Antibody variants against a bacterial DUF5615 protein

The target is a bacterial DUF5615 domain-containing protein: MRILADENIDAQLVLELRNLGEDVVFIAELNPGIKDQEVFDIASVEKRILLTSDKDFGEIVFRQKKITEGVILLRLSGLSISNKISKLLTLIKDHKPEIPHSFSVVTKNNIRIRRR

The starting antibody Fv, with each chain numbered sequentially: VH: QVQLVESGGGVVRPGRSLRLSCAASGFTFSSYAMNWVRQAPGKGLEWVAYINRDSSFIYYRDSVKGRFTISRDDSKNTLYLQMNSLRTEDTAVYYCARADFLENENKDPSLVMDVWGLGTTVTVSS VL: DIVMTQSPLSLSVTPGEPASISCRSSQSLVLDYGMNFLDWYLQKPGHSPQLLIYLVSTRFSGVPDRFSGSGSGTEYTLKISRVEAEDVGVYYCMQNVDTSITFGQGTKLEIK

Whether a change helps, harms or maintains binding is computed rather than measured, as are all the structures.

Problem: What happens with two new arginines, heavy-chain S56R and D108R?

Solution: The candidate ranks far below the start. Heavy-chain Ser56 lies against target Lys35 and Gln37, and heavy-chain Asp108 forms a salt bridge with target Arg114. The candidate cannot be placed reliably, but both changes put positive charge where the target is already positive, so repulsion is plausible.

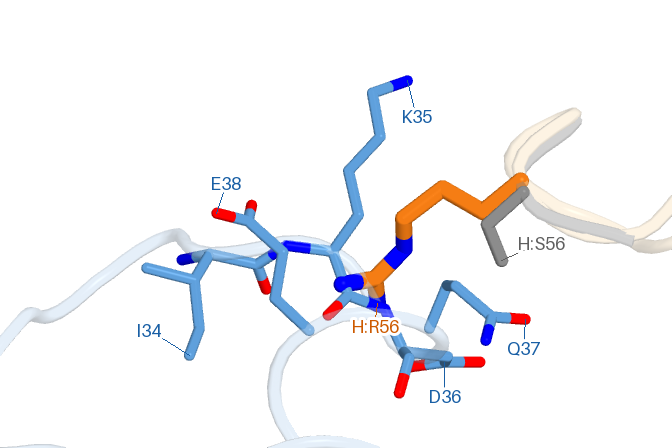
Heavy-chain S56R, overlaid on the starting pose near target Lys35 and Gln37, with the old side chain gray, the new one orange and target residues blue. Only one of the repeated predictions is pictured each time, with dashes for its possible hydrogen bonds; the discussion ignores those that don't recur across predictions.

Problem: How do heavy-chain Y59V and L111K fare?

Solution: They are predicted to be severely damaging. Originally, the tyrosine hydrogen-bonds to target Gln64 and the leucine rests on target Glu59. Valine's side chain cannot make that bond, though without a dependable structure the cause stays uncertain.

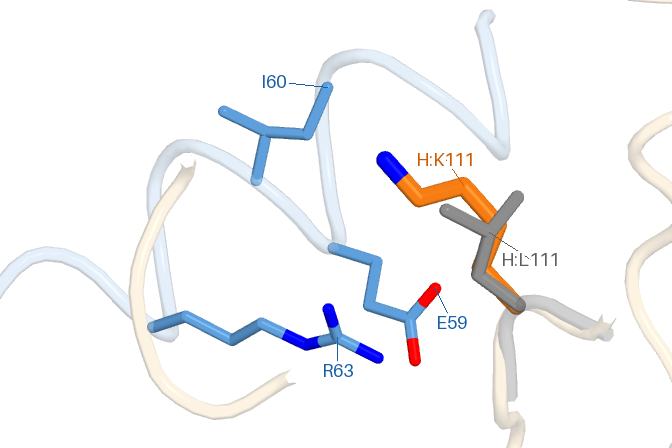
Heavy-chain L111K near target Glu59, Ile60 and Arg63.

Problem: What about the conservative changes heavy-chain D54E and light-chain F37Y?

Solution: This candidate also ranks far worse. The aspartate hydrogen-bonds with target Lys35 and Asp36, while the phenylalanine meets target Phe62. No trustworthy pose emerges; perhaps one of these sites lacks room for an extra methylene or hydroxyl.

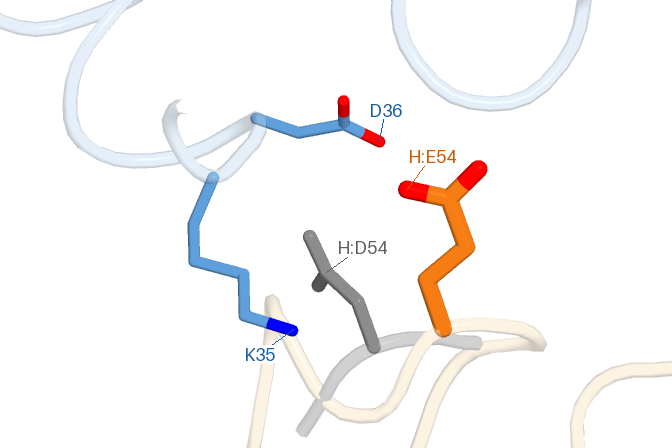
Heavy-chain D54E beside target Lys35 and Asp36.

Problem: What do heavy-chain E103F and P109L do in CDR-H3?

Solution: Together they rank higher, giving the best design so far. The glutamate's salt bridge with target Arg75 gives way to a ring lying against target Leu73, Arg75 and Val105. Leucine, like proline, contacts target Phe103, and heavy-chain Asp100 gains a salt bridge with target Lys55. Covering nonpolar surface may outweigh the lost charge pair, though neither change is tested alone.

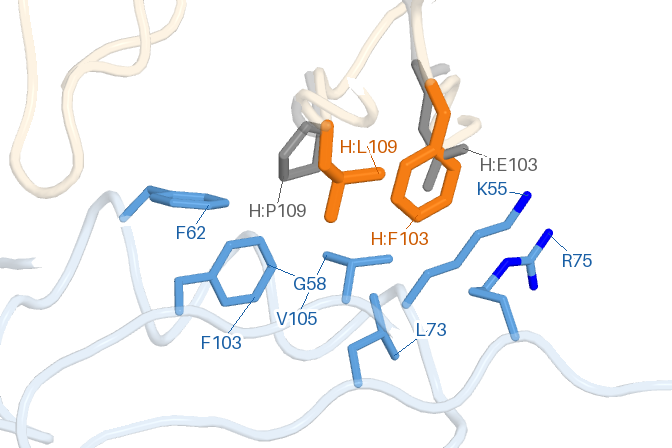
Heavy-chain E103F and P109L among target Leu73, Arg75, Phe103 and Val105.

Problem: What is the effect of light-chain I101D?

Solution: It ranks far lower than the best design so far. Isoleucine only grazes target Arg63, whereas aspartate forms a salt bridge with it. Meanwhile, light-chain Met35 loses contact with target Phe103 and Arg114. The bridge may not repay that loss and the cost of stripping water from a carboxylate.

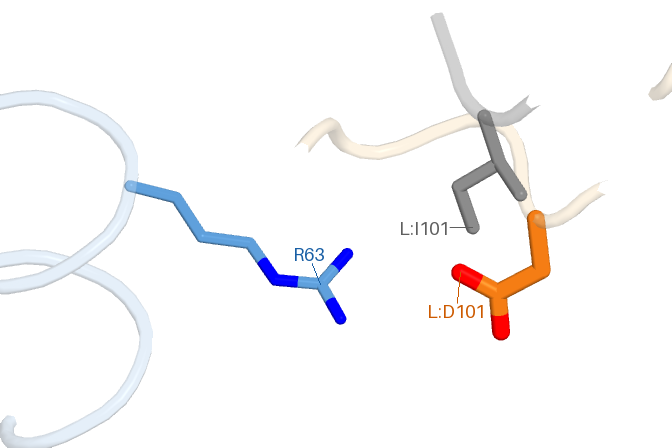
Light-chain I101D beside target Arg63.

Problem: Where do heavy-chain F57I and light-chain L31N land?

Solution: The pair is predicted to be advantageous and is carried forward. Isoleucine keeps the ring's contacts with target Gln37 and Ile60, trading Asp36 and Gln64 for Glu59. Asparagine, like the leucine before it, only brushes target Phe62. Light-chain Thr99 now reaches target Arg63 and Gln64, while light-chain Asn96 loses its hydrogen bond to that arginine, suggesting that the interface settles differently.

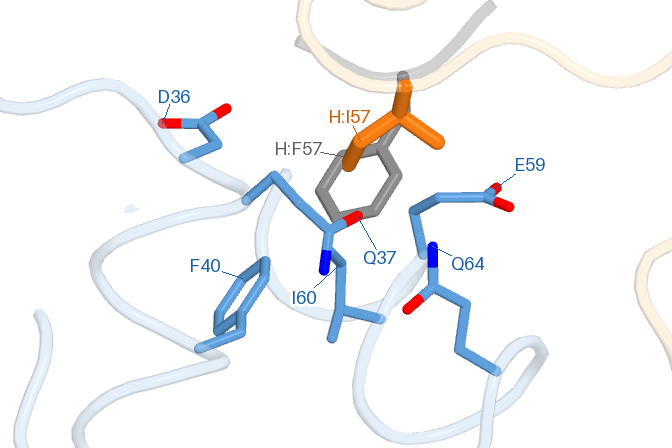
Heavy-chain F57I near target Gln37, Glu59 and Ile60.

Problem: How does a candidate with heavy-chain Y50F and L109V compare?

Solution: It ranks worse. Phenylalanine still touches target Glu59 but lacks the hydroxyl that hydrogen-bonded to it. Valine keeps leucine's contact with target Phe62 while exchanging Lys55 for Phe103. Either loss could be responsible.

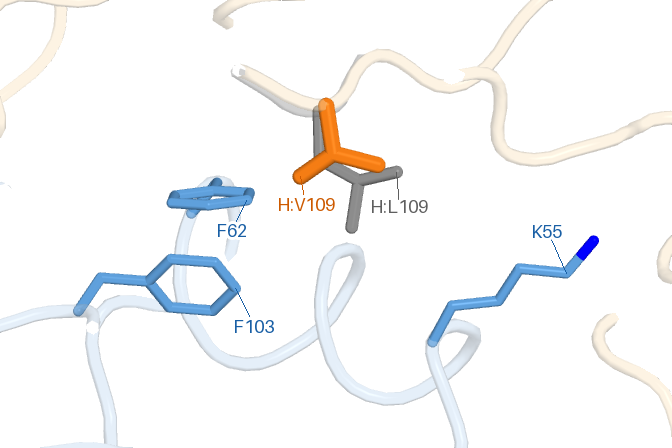
Heavy-chain L109V with target Lys55, Phe62 and Phe103.

Problem: What follows from reversing a charge with heavy-chain K107D?

Solution: The candidate ranks better and becomes the best design so far. Lysine sat close to the positive target Arg75; aspartate forms a salt bridge with it and still rests against target Val105 and Arg112. Turning repulsion into attraction is the likely reason.

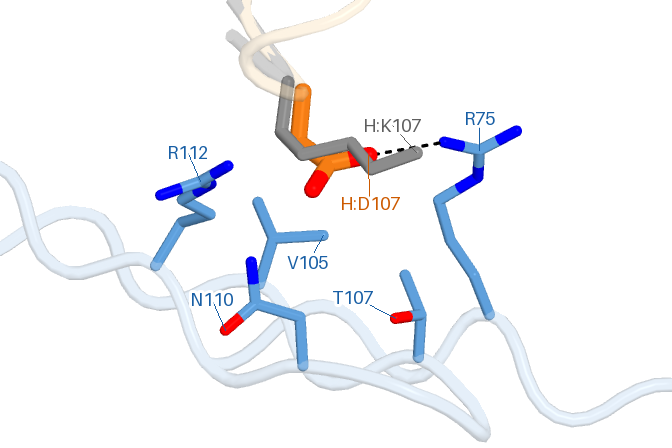
Heavy-chain K107D with target Arg75, Val105 and Arg112.

Problem: How do heavy-chain N106Y and light-chain F37N rank?

Solution: They come out about level and are not kept. Tyrosine makes a backbone hydrogen bond to target Arg112, which the old asparagine hardly reached, while the light-chain change gives up contact with target Phe62. The effects may cancel, or both may be small.

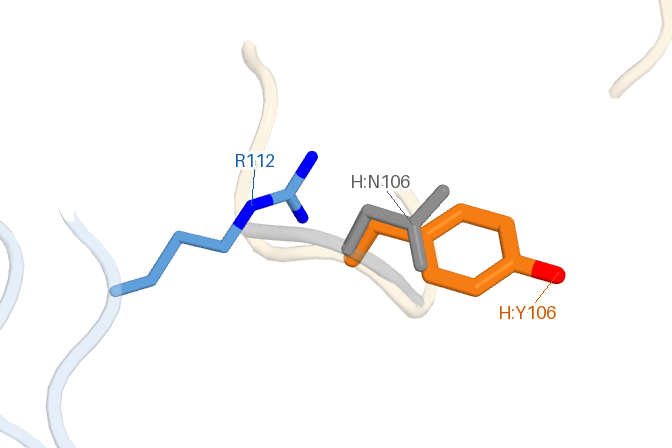
Heavy-chain N106Y beside target Arg112.

Problem: What comes of heavy-chain L109Y with light-chain N96D?

Solution: The combination is predicted to be damaging. Leucine touched target Lys55 and Phe62, whereas tyrosine spreads across Gly58, Glu59, Phe62, Leu73 and Phe103. However, an asparagine that skimmed target Arg63 becomes an acid near target Glu59, and light-chain Tyr33 and Gly34 lose backbone hydrogen bonds to target Arg114. Repulsion or crowding could explain the drop.

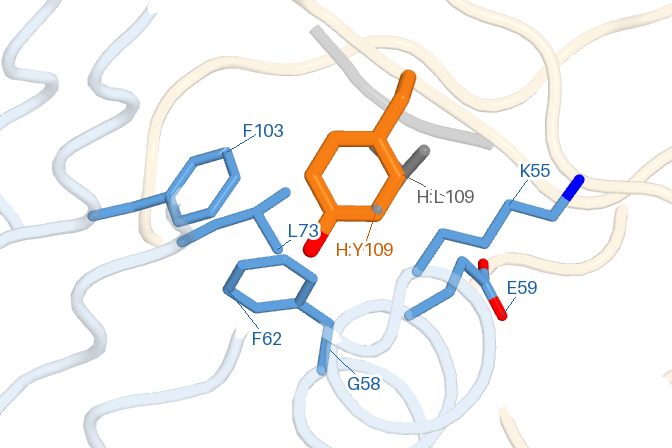
Heavy-chain L109Y among target Glu59, Phe62, Leu73 and Phe103.

Problem: What about light-chain M35V and V97I?

Solution: They are predicted to be tolerated, with no clear gain, and are left behind. The new valine retains methionine's contact with target Arg114 but not with Phe62 or Phe103. Light-chain position 97 remains marginal either way. Methionine's longer reach appears dispensable here.

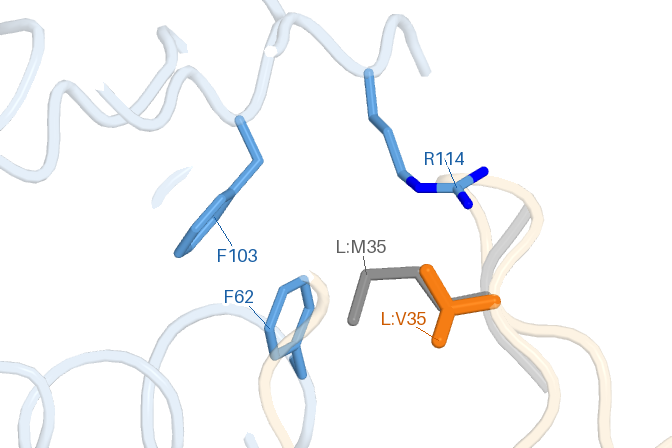
Light-chain M35V near target Phe62, Phe103 and Arg114.

Problem: How do light-chain N31G and Y33F affect the design?

Solution: Its rank hardly moves, and neither is adopted. Glycine drops a faint contact with target Phe62. Phenylalanine covers the same target surface as tyrosine, including Val61, Phe62 and Phe103, although backbone hydrogen bonding to target Arg114 disappears. The ring seems to matter more than its hydroxyl.

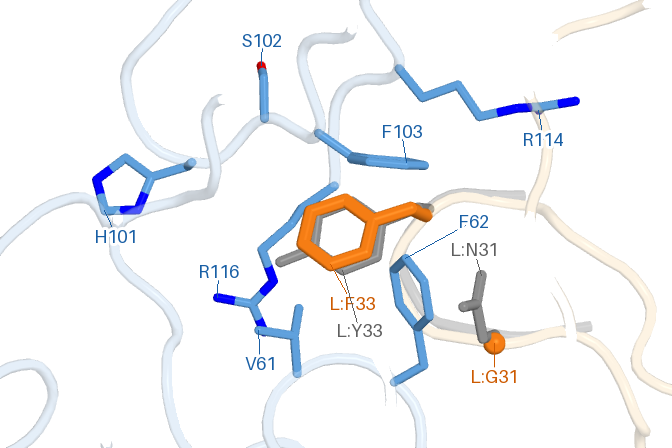
Light-chain N31G and Y33F with target Val61, Phe62, Phe103 and Arg114.

Problem: What happens when heavy-chain F101K and F103E replace rings with charges?

Solution: The candidate ranks lower. Lysine keeps most of its predecessor's contacts and adds a salt bridge with target Asp56. Glutamate pairs with target Arg75 but abandons the ring's packing against Lys55 and Leu73. This fits the earlier hint that heavy-chain position 103 favors nonpolar bulk, though the lysine may share the blame.

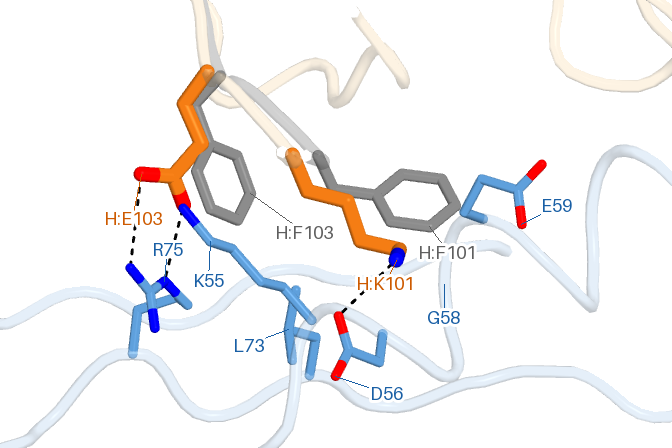
Heavy-chain F101K and F103E near target Lys55, Asp56, Leu73 and Arg75.

Problem: How does heavy-chain F101I do by itself?

Solution: It ranks about the same, so phenylalanine stays. Isoleucine loses target Gly58 but preserves the backbone hydrogen bond to target Lys55 and the packing against Lys55, Asp56 and Glu59. An aromatic ring seems optional here.

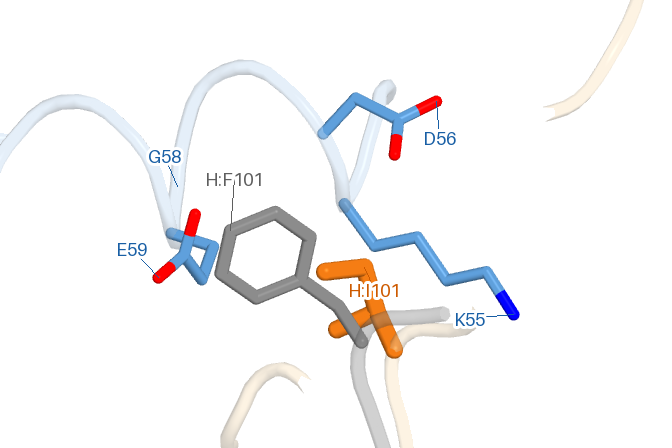
Heavy-chain F101I with target Lys55, Asp56, Gly58 and Glu59.

The best design overall carries heavy-chain F57I, E103F, K107D and P109L with light-chain L31N. It ranks far above the start, and its interface is predicted with confidence.

Its sequence is: VH: QVQLVESGGGVVRPGRSLRLSCAASGFTFSSYAMNWVRQAPGKGLEWVAYINRDSSIIYYRDSVKGRFTISRDDSKNTLYLQMNSLRTEDTAVYYCARADFLFNENDDLSLVMDVWGLGTTVTVSS VL: DIVMTQSPLSLSVTPGEPASISCRSSQSLVNDYGMNFLDWYLQKPGHSPQLLIYLVSTRFSGVPDRFSGSGSGTEYTLKISRVEAEDVGVYYCMQNVDTSITFGQGTKLEIK

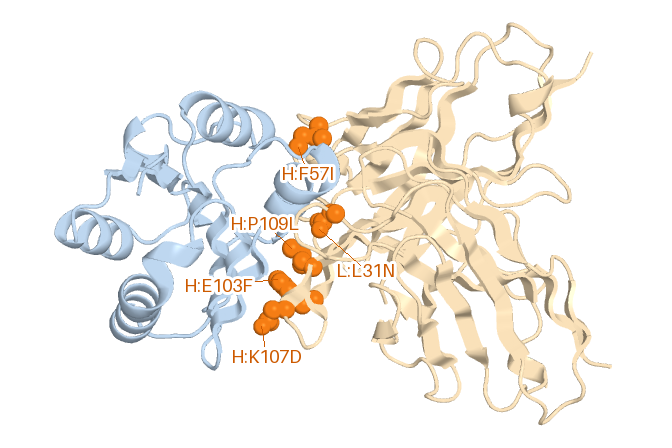
The whole final complex, with the target pale blue, the binder pale orange and side chains that differ from the start as orange spheres.

Against this target, the predictions favor nonpolar packing supported by well-placed charges. In the heavy chain, that means phenylalanine at 103 against target Leu73 and Arg75, leucine at 109 against target Phe62, and isoleucine at 57 against target Ile60, although each was judged alongside another change. Heavy-chain position 101 accepts phenylalanine or isoleucine, and light-chain position 33 covers the patch around target Phe62 and Phe103 with either tyrosine or phenylalanine.

The clearest predicted charge preference is aspartate at heavy-chain 107, facing target Arg75. The modelled interface also pairs heavy-chain Asp100 and Asp108 with target Lys55 and Arg114, and heavy-chain Arg53 with target Asp36, Asp54 and Asp56. Heavy-chain Tyr50 and Tyr59 meet target Glu59, and candidates that replace either rank lower.

The predictions argue against aspartate at light-chain 101 despite its salt bridge. From paired changes, they also caution against arginines at heavy-chain 56 and 108, an acid near target Glu59, and enlarging heavy-chain Asp54 together with light-chain Phe37.